Engineer: The target is the ribonuclease P protein component from an unclassified Prevotella: MDKPVLTFSKKEHIVSRKTIDKLFSGGNRSMVVFPIRMVYMQAEMDDVPVEVMVSVSKRHFKRAVKRNRVKRQIREAYRKNKALLISEVEKCENKKFALAFIYLADELMTSETIEESIRKLLARLSEKVANSLHNEENR

The starting design is a minibinder of 64 residues: QPNFGANVFDRDFSGFSKEELRDLRAYIEMKIDYLESGEMDASEAEEKAEFEAALARVDAYDDR

Backbone model:
Amino acid sequence: MDKPVLTFSKKEHIVSRKTIDKLFSGGNRSMVVFPIRMVYMQAEMDDVPVEVMVSVSKRHFKRAVKRNRVKRQIREAYRKNKALLISEVEKCENKKFALAFIYLADELMTSETIEESIRKLLARLSEKVANSLHNEENR
Amino acid sequence: QPNFGANVFDRDFSGFSKEELRDLRAYIEMKIDYLESGEMDASEAEEKAEFEAALARVDAYDDR
Repeated sequence: MDKPVLTFSKKEHIVSRKTIDKLFSGGNRSMVVFPIRMVYMQAEMDDVPVEVMVSVSKRHFKRAVKRNRVKRQIREAYRKNKALLISEVEKCENKKFALAFIYLADELMTSETIEESIRKLLARLSEKVANSLHNEENR
Repeated sequence: QPNFGANVFDRDFSGFSKEELRDLRAYIEMKIDYLESGEMDASEAEEKAEFEAALARVDAYDDR
């Protein structure tokens, strides 16, 4: 069995103030599979096809231990499933993506529930990316 | 070219939906998380404090 790429490197974390600002500047660029909202955009990045940031609100979880647990669950789910999106993004050398995962629930959830939501979101975005590449080729 | 960050400190929240307030909160918290993810100099610590104040304003409005 080939070993899948399961890493989630520092370069895959959003590291630019401009990227965060652009990600939340207007437009209808989100999908929801409860308990996860994914905000996304096409972006310019040199080193990686996709950058990711995760938000778990202090409004819902006052204790950092719980917030960090949920962030870890989301990052692990992304790491295990990122190939669903990266496989399509890499088909176009000039298209990169920035993603933000926002945890919507006010309670802890199982890793299985979170991973299923992340997998569905990544698959849906991958489909949009594939359709966008098709439309550009037909122009 | 406007962006969300340019407006967060002075923005009037009237007319924001609950979803828009949630997105604004997530944006502010991500800026704070970004600043906290590395070593902060004094300028970055001031920026974080400004975002924390903005977050308190959003929460106060949302609690109305």

What does the site look like?

Analyst: Every structure and effect here is computed, not measured, with outcomes drawn from comparing predicted interfaces. The binder's first helix lies across a hydrophobic patch formed by the target's Ile20, Phe24, Met53, Ile102 and Leu104. Around it are the target's positively charged Arg17, Arg37, Arg59 and Lys71, which pair with acidic side chains from both binder helices. The binder's N-terminal loop rests beside the target's Phe24 and Ser25.

Engineer: The first step is Tyr27Ser, in the first helix. The tyrosine lies against the target's Ile20, Asp21 and Phe24, and hydrogen-bonds to that aspartate. What happens?

Analyst: The design ranks far lower, so Tyr27 stays. No reliable placement is predicted for the serine variant. Serine is probably too short either to cover the hydrophobic surface or to reach the aspartate.

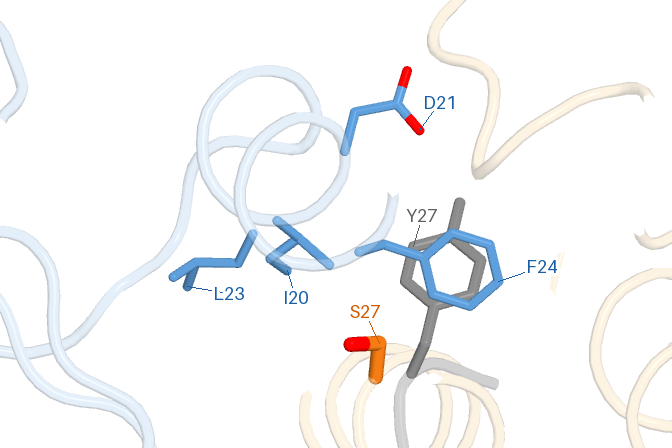
Tyr27Ser, with the old side chain in gray, the new one in orange, and the target's Ile20, Asp21, Leu23 and Phe24 in blue. These views use one predicted model apiece and draw its polar contacts as dashes; the text goes by what most predictions agree on, which may be fewer bonds.

Engineer: What about Arg22Ile, earlier in that helix, where the arginine leans on the target's Leu104?

Analyst: That ranks far higher and becomes the working design, the one later changes build on. Isoleucine touches the same leucine. A compact, nonpolar side chain likely suits that neighbour better than a flexible, charged one.

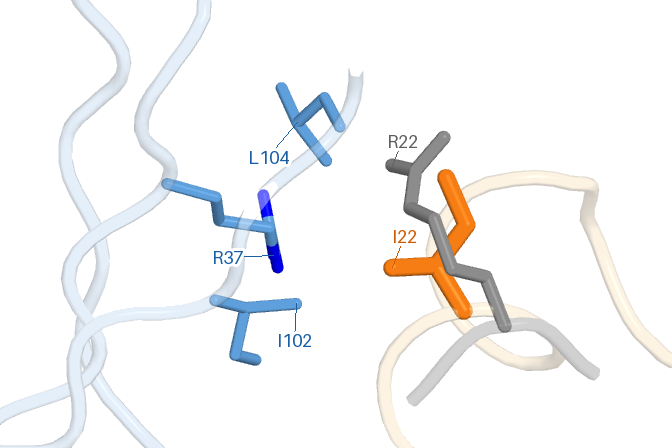
Arg22Ile, with the target's Arg37, Ile102 and Leu104.

Engineer: Then Ile22Gln replaces that isoleucine beside the target's Leu104.

Analyst: It ranks far lower, and Ile22 is kept. Glutamine finds no lasting contact with the target. Since it is neutral, merely removing arginine's charge seems insufficient: the position appears to need a hydrophobic side chain.

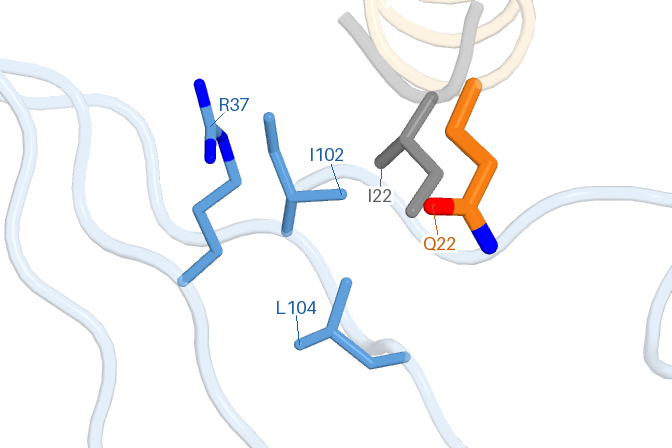
Ile22Gln, with the target's Arg37, Ile102 and Leu104.

Engineer: In the second helix, Asp59 forms a salt bridge with the target's Arg59. How does Asp59Ala fare?

Analyst: About level, so it is not adopted. Alanine has no stable target contact, and the binder's Asp62 also loses its packing against that arginine, and Asp63 its salt bridge. These pairings may contribute little, as is common where water competes for charged groups.

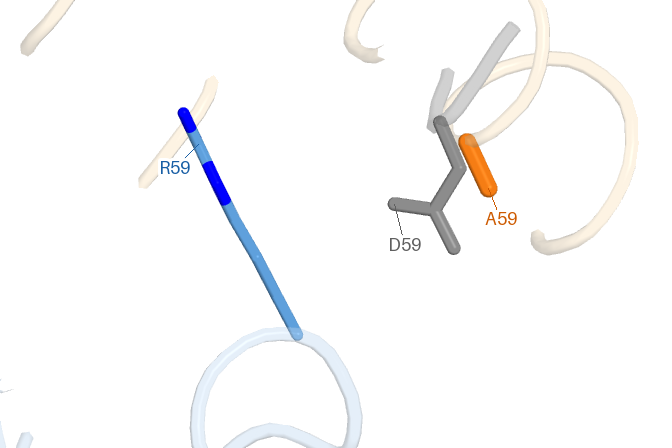
Asp59Ala, shown with the target's Arg59.

Engineer: Next is Leu35Met, late in the first helix. The leucine only grazes the target's Arg17.

Analyst: The ranking hardly moves, and Leu35 remains. Methionine makes no persistent contact, so this swap of nonpolar side chains is probably too peripheral to matter.

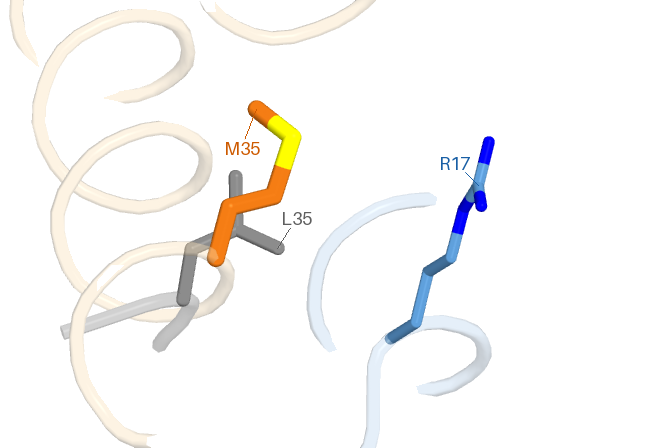
Leu35Met, shown with the target's Arg17.

Engineer: And Met30Leu? This first-helix methionine sits against the target's Phe24, Met53, Ser55 and Ala100.

Analyst: It ranks higher, so Leu30 joins Ile22 in the working design. Leucine keeps the target's Phe24, Met53 and Ser55 as neighbours and trades Ala100 for Ile20. Its branched shape may fit the patch better, and it has less flexibility to give up on burial.

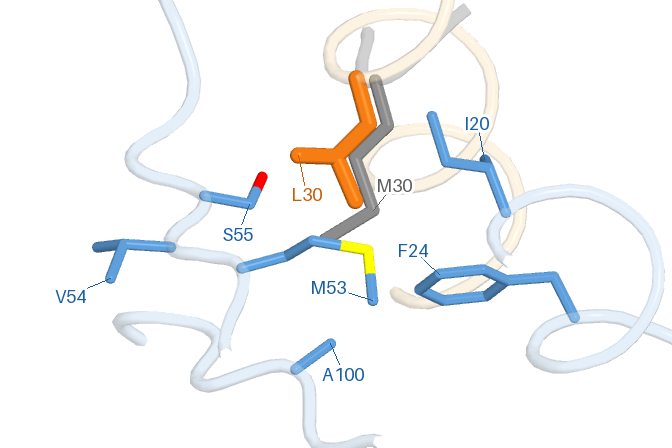
Met30Leu among the target's Ile20, Phe24, Met53, Val54, Ser55 and Ala100.

Engineer: Asp59Asn returns to the aspartate paired with the target's Arg59. What does that do?

Analyst: It leaves the rank essentially unchanged, and the aspartate stays. Asparagine, similar in shape but neutral, just brushes the arginine. As with alanine, the salt bridge looks dispensable.

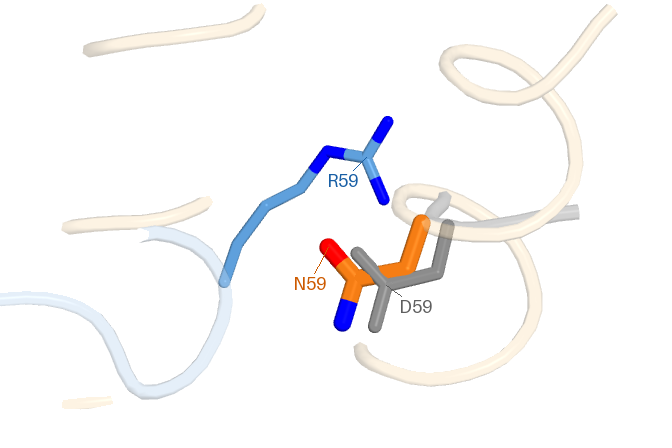
Asp59Asn, shown with the target's Arg59.

Engineer: Now Arg25Glu, in the first helix. The binder's arginine touches the target's Arg59, putting like charges close together.

Analyst: This ranks lower and is set aside. Glutamate does form a salt bridge with the target's Arg59 and a hydrogen bond to its Ser57. Meanwhile the binder's Glu29 moves its hydrogen bond from the target's Ser57 to Ser55, and both Glu29 and the binder's Leu55 gain packing against the target's Lys58. The rearrangement may cost more than the charge pair returns.

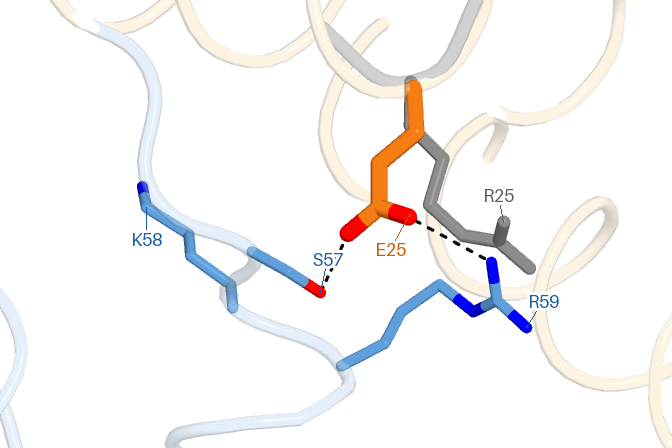
Arg25Glu, with the target's Ser57, Lys58 and Arg59.

Engineer: Its neighbour Ala26 touches the target's Phe24 and Ile102 in the working design. What comes of Ala26Tyr?

Analyst: A far lower rank, so alanine is retained. The prediction cannot settle on a bound arrangement. The helix probably lies so close to the target here that an aromatic ring has no room.

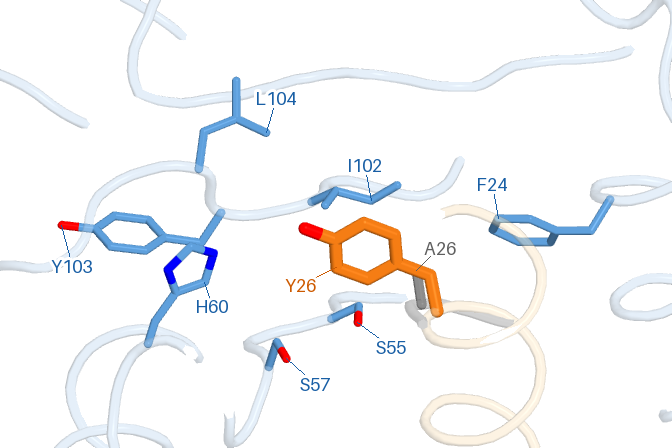
Ala26Tyr amid target residues including Phe24, Ser55, Ile102 and Leu104.

Engineer: Gln1Glu changes the tip of the N-terminal loop, which has no consistent target contact at this stage.

Analyst: The two versions rank about alike, and Gln1 stays. Glutamate finds no regular partner either, so the added charge presumably faces solvent.

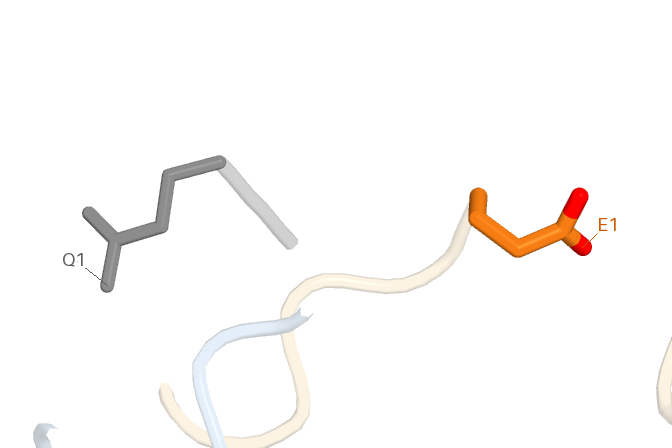
Gln1Glu, with the old binder laid onto the new pose and no target residue close enough to draw.

Engineer: How about Tyr34Asn? That first-helix tyrosine currently rests on the target's Ser16 and Arg17.

Analyst: It ranks much the same and is not carried forward. Asparagine hydrogen-bonds to the target's Arg17 and touches its Ile20, while the binder's Lys31 no longer sits near that arginine's like charge. These shifts may offset the loss of the ring.

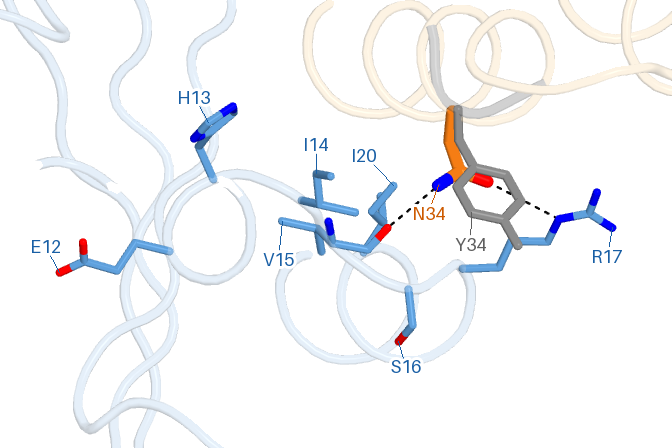
Tyr34Asn, with target residues including Val15, Ser16, Arg17 and Ile20.

Engineer: The next step is Glu29Gln, also in the first helix. The glutamate lies against the target's Ser57, hydrogen-bonding to it and to the backbone of Lys58.

Analyst: The variant ranks lower, so Glu29 is kept. Glutamine only skims the target from Ser55 to Lys58, without those hydrogen bonds. Replacing a carboxylate oxygen with an amide nitrogen removes the charge and turns an acceptor into a donor, which likely suits this spot poorly.

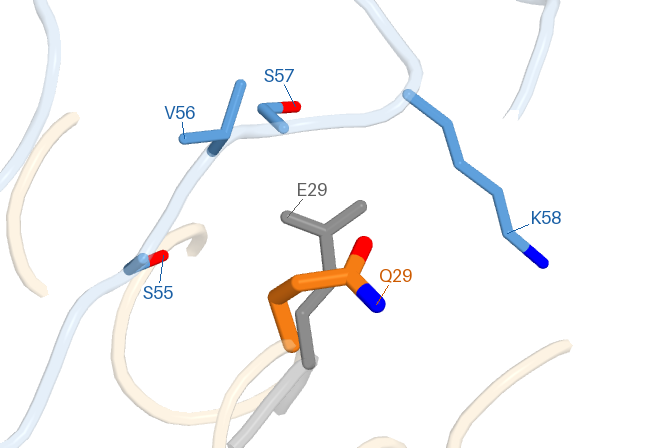
Glu29Gln beside the target's Ser55, Val56, Ser57 and Lys58.

Engineer: And Asp63Asn, at the end of the second helix? This aspartate also has a salt bridge to the target's Arg59.

Analyst: There is no real difference in rank, and Asp63 remains. Asparagine holds no contact with the target, and the binder's Asp62 stops pressing against the arginine. Again, individual pairings in this acidic cluster seem to count for little.

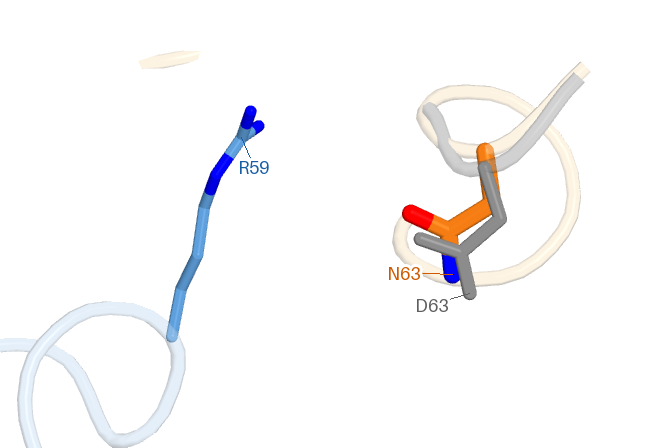
Asp63Asn, shown with the target's Arg59.

Engineer: Gly5Pro is in the N-terminal loop, where the glycine has no lasting target contact. How does it compare?

Analyst: It ranks higher, and Pro5 enters the working design alongside Ile22 and Leu30. Proline rests on the target's Asp21. The binder's Phe4 gains a backbone-to-backbone hydrogen bond with the target's Phe24, though the binder's Ala26 loses touch with that residue. Proline restricts a backbone that glycine leaves flexible, so it may hold the loop in a shape that fits the target.

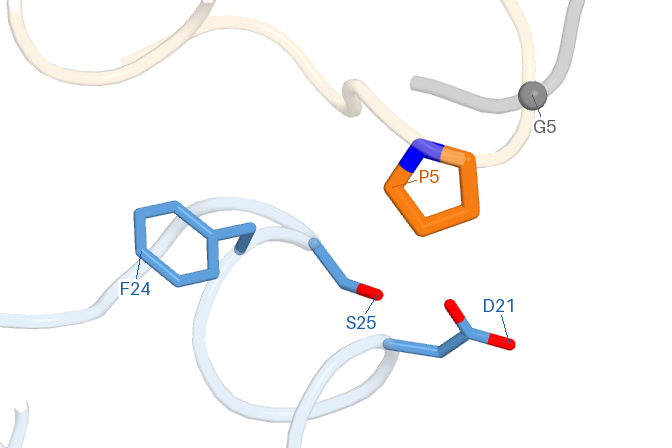
Gly5Pro, with the target's Asp21, Phe24 and Ser25.

Engineer: Arg25Glu now comes up on this working design, with the arginine still against the target's Arg59.

Analyst: Once more it ranks lower and is dropped. Glutamate hydrogen-bonds to the target's Ser57, this time without a salt bridge. The binder's Asp59 gains packing against the target's Arg59, and the binder's Tyr34 loses a contact it has by now with the target's Lys10. In both versions the binder's Glu29 loses its hydrogen bond to Ser57, hinting that the glutamates compete for it.

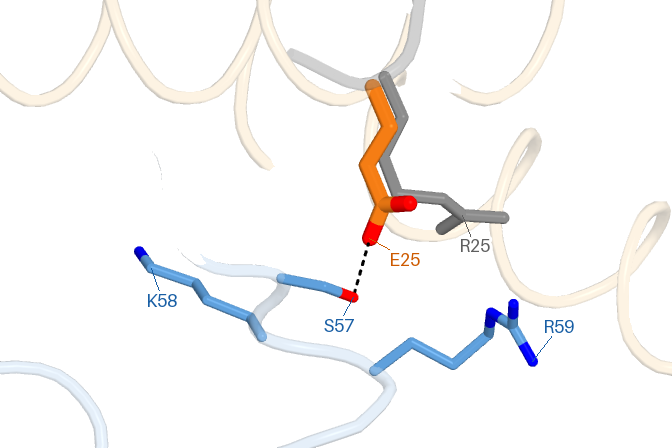
Arg25Glu, again with the target's Ser57, Lys58 and Arg59.

Engineer: What about Tyr34Trp? In the working design, the tyrosine touches the target's Lys10, Ser16 and Arg17.

Analyst: The rank holds roughly steady, so tyrosine stays. Tryptophan lies against the target's His13 and Arg17 and hydrogen-bonds to the His13 backbone, while the binder's Glu44 loses its salt bridge to that arginine. With asparagine also tolerated, this position seems able to take very different sizes.

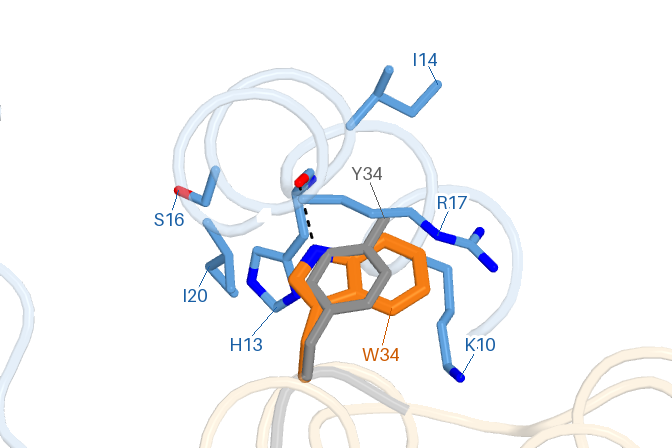
Tyr34Trp, with target residues including Lys10, His13, Ser16 and Arg17.

Engineer: Arg25Ala is another change to the arginine that lies against the target's Arg59. Where does it land?

Analyst: It ranks lower, leaving Arg25 in place. Alanine still touches the target's Arg59, and the binder's Asp59 gains packing there. However, the binder's Glu44 and Asp63 lose their salt bridges, and its Tyr34 parts from the target's Lys10. Alanine's side chain cannot compete for a hydrogen bond, so competition cannot explain both replacements. Arginine may offer useful packing or balance the binder's own acidic residues, but the contacts do not settle it.

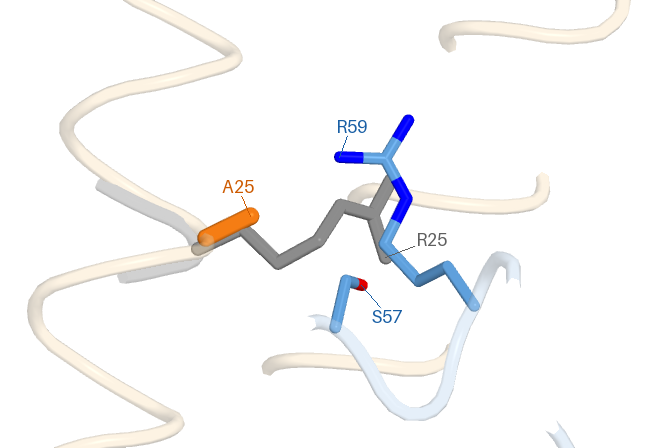
Arg25Ala, with the target's Ser57 and Arg59.

Engineer: In the second helix, Glu47 forms a salt bridge with the target's Arg17. What does Glu47Gln do?

Analyst: It ranks about the same and is not taken up. Glutamine keeps no target contact, and the binder's Tyr34 loses touch with the target's Lys10. This looks like another charge pair the interface can spare.

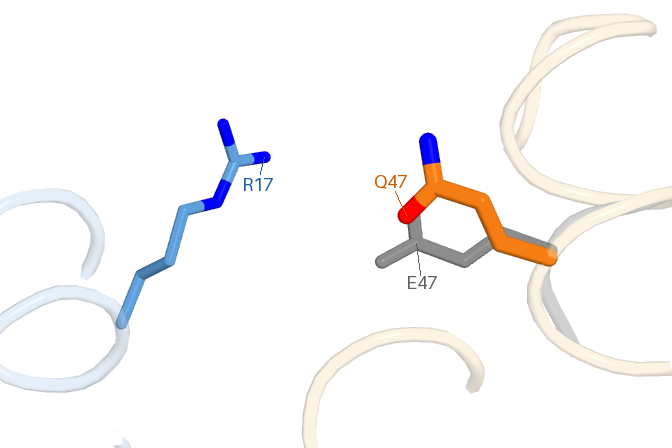
Glu47Gln, shown with the target's Arg17.

Engineer: Which design is best overall?

Analyst: The one carrying Gly5Pro, Arg22Ile and Met30Leu. It ranks far higher than the start, and its interface is predicted with confidence. Its sequence is: QPNFPANVFDRDFSGFSKEELIDLRAYIELKIDYLESGEMDASEAEEKAEFEAALARVDAYDDR

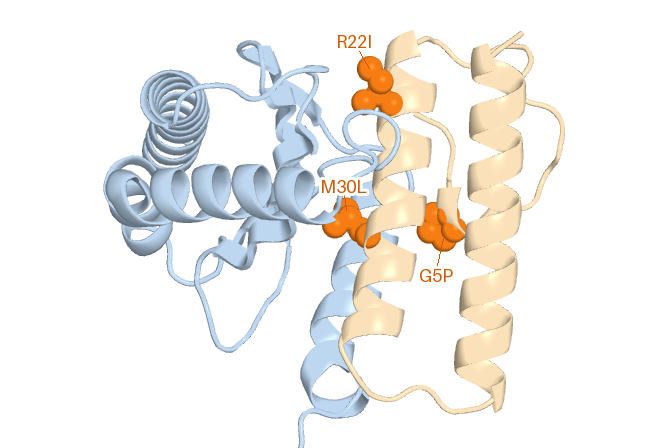
The whole final complex, with the target in pale blue, the binder in pale orange, and side chains that differ from the start as orange spheres.

Engineer: So what does this target want from a binder?

Analyst: The predictions favor a first helix closely fitted to the hydrophobic patch. On the binder, that means a nonpolar isoleucine at 22, a small residue at 26, tyrosine at 27 for packing and hydrogen bonding, and leucine over methionine at 30. They also favor a carboxylate at 29 facing the target's Ser57 and Lys58 backbone, arginine at 25 despite the nearby like charge, and proline at 5 in the loop.

Binder positions 1, 34 and 35 tolerate the changes tried, and the salt bridges from 47, 59 and 63 can each be given up, though combining those changes is untested. The things to avoid are polar side chains at 22, bulk at 26, shrinking 27 to serine, neutralizing 29, and replacing Arg25 on the argument of charge alone.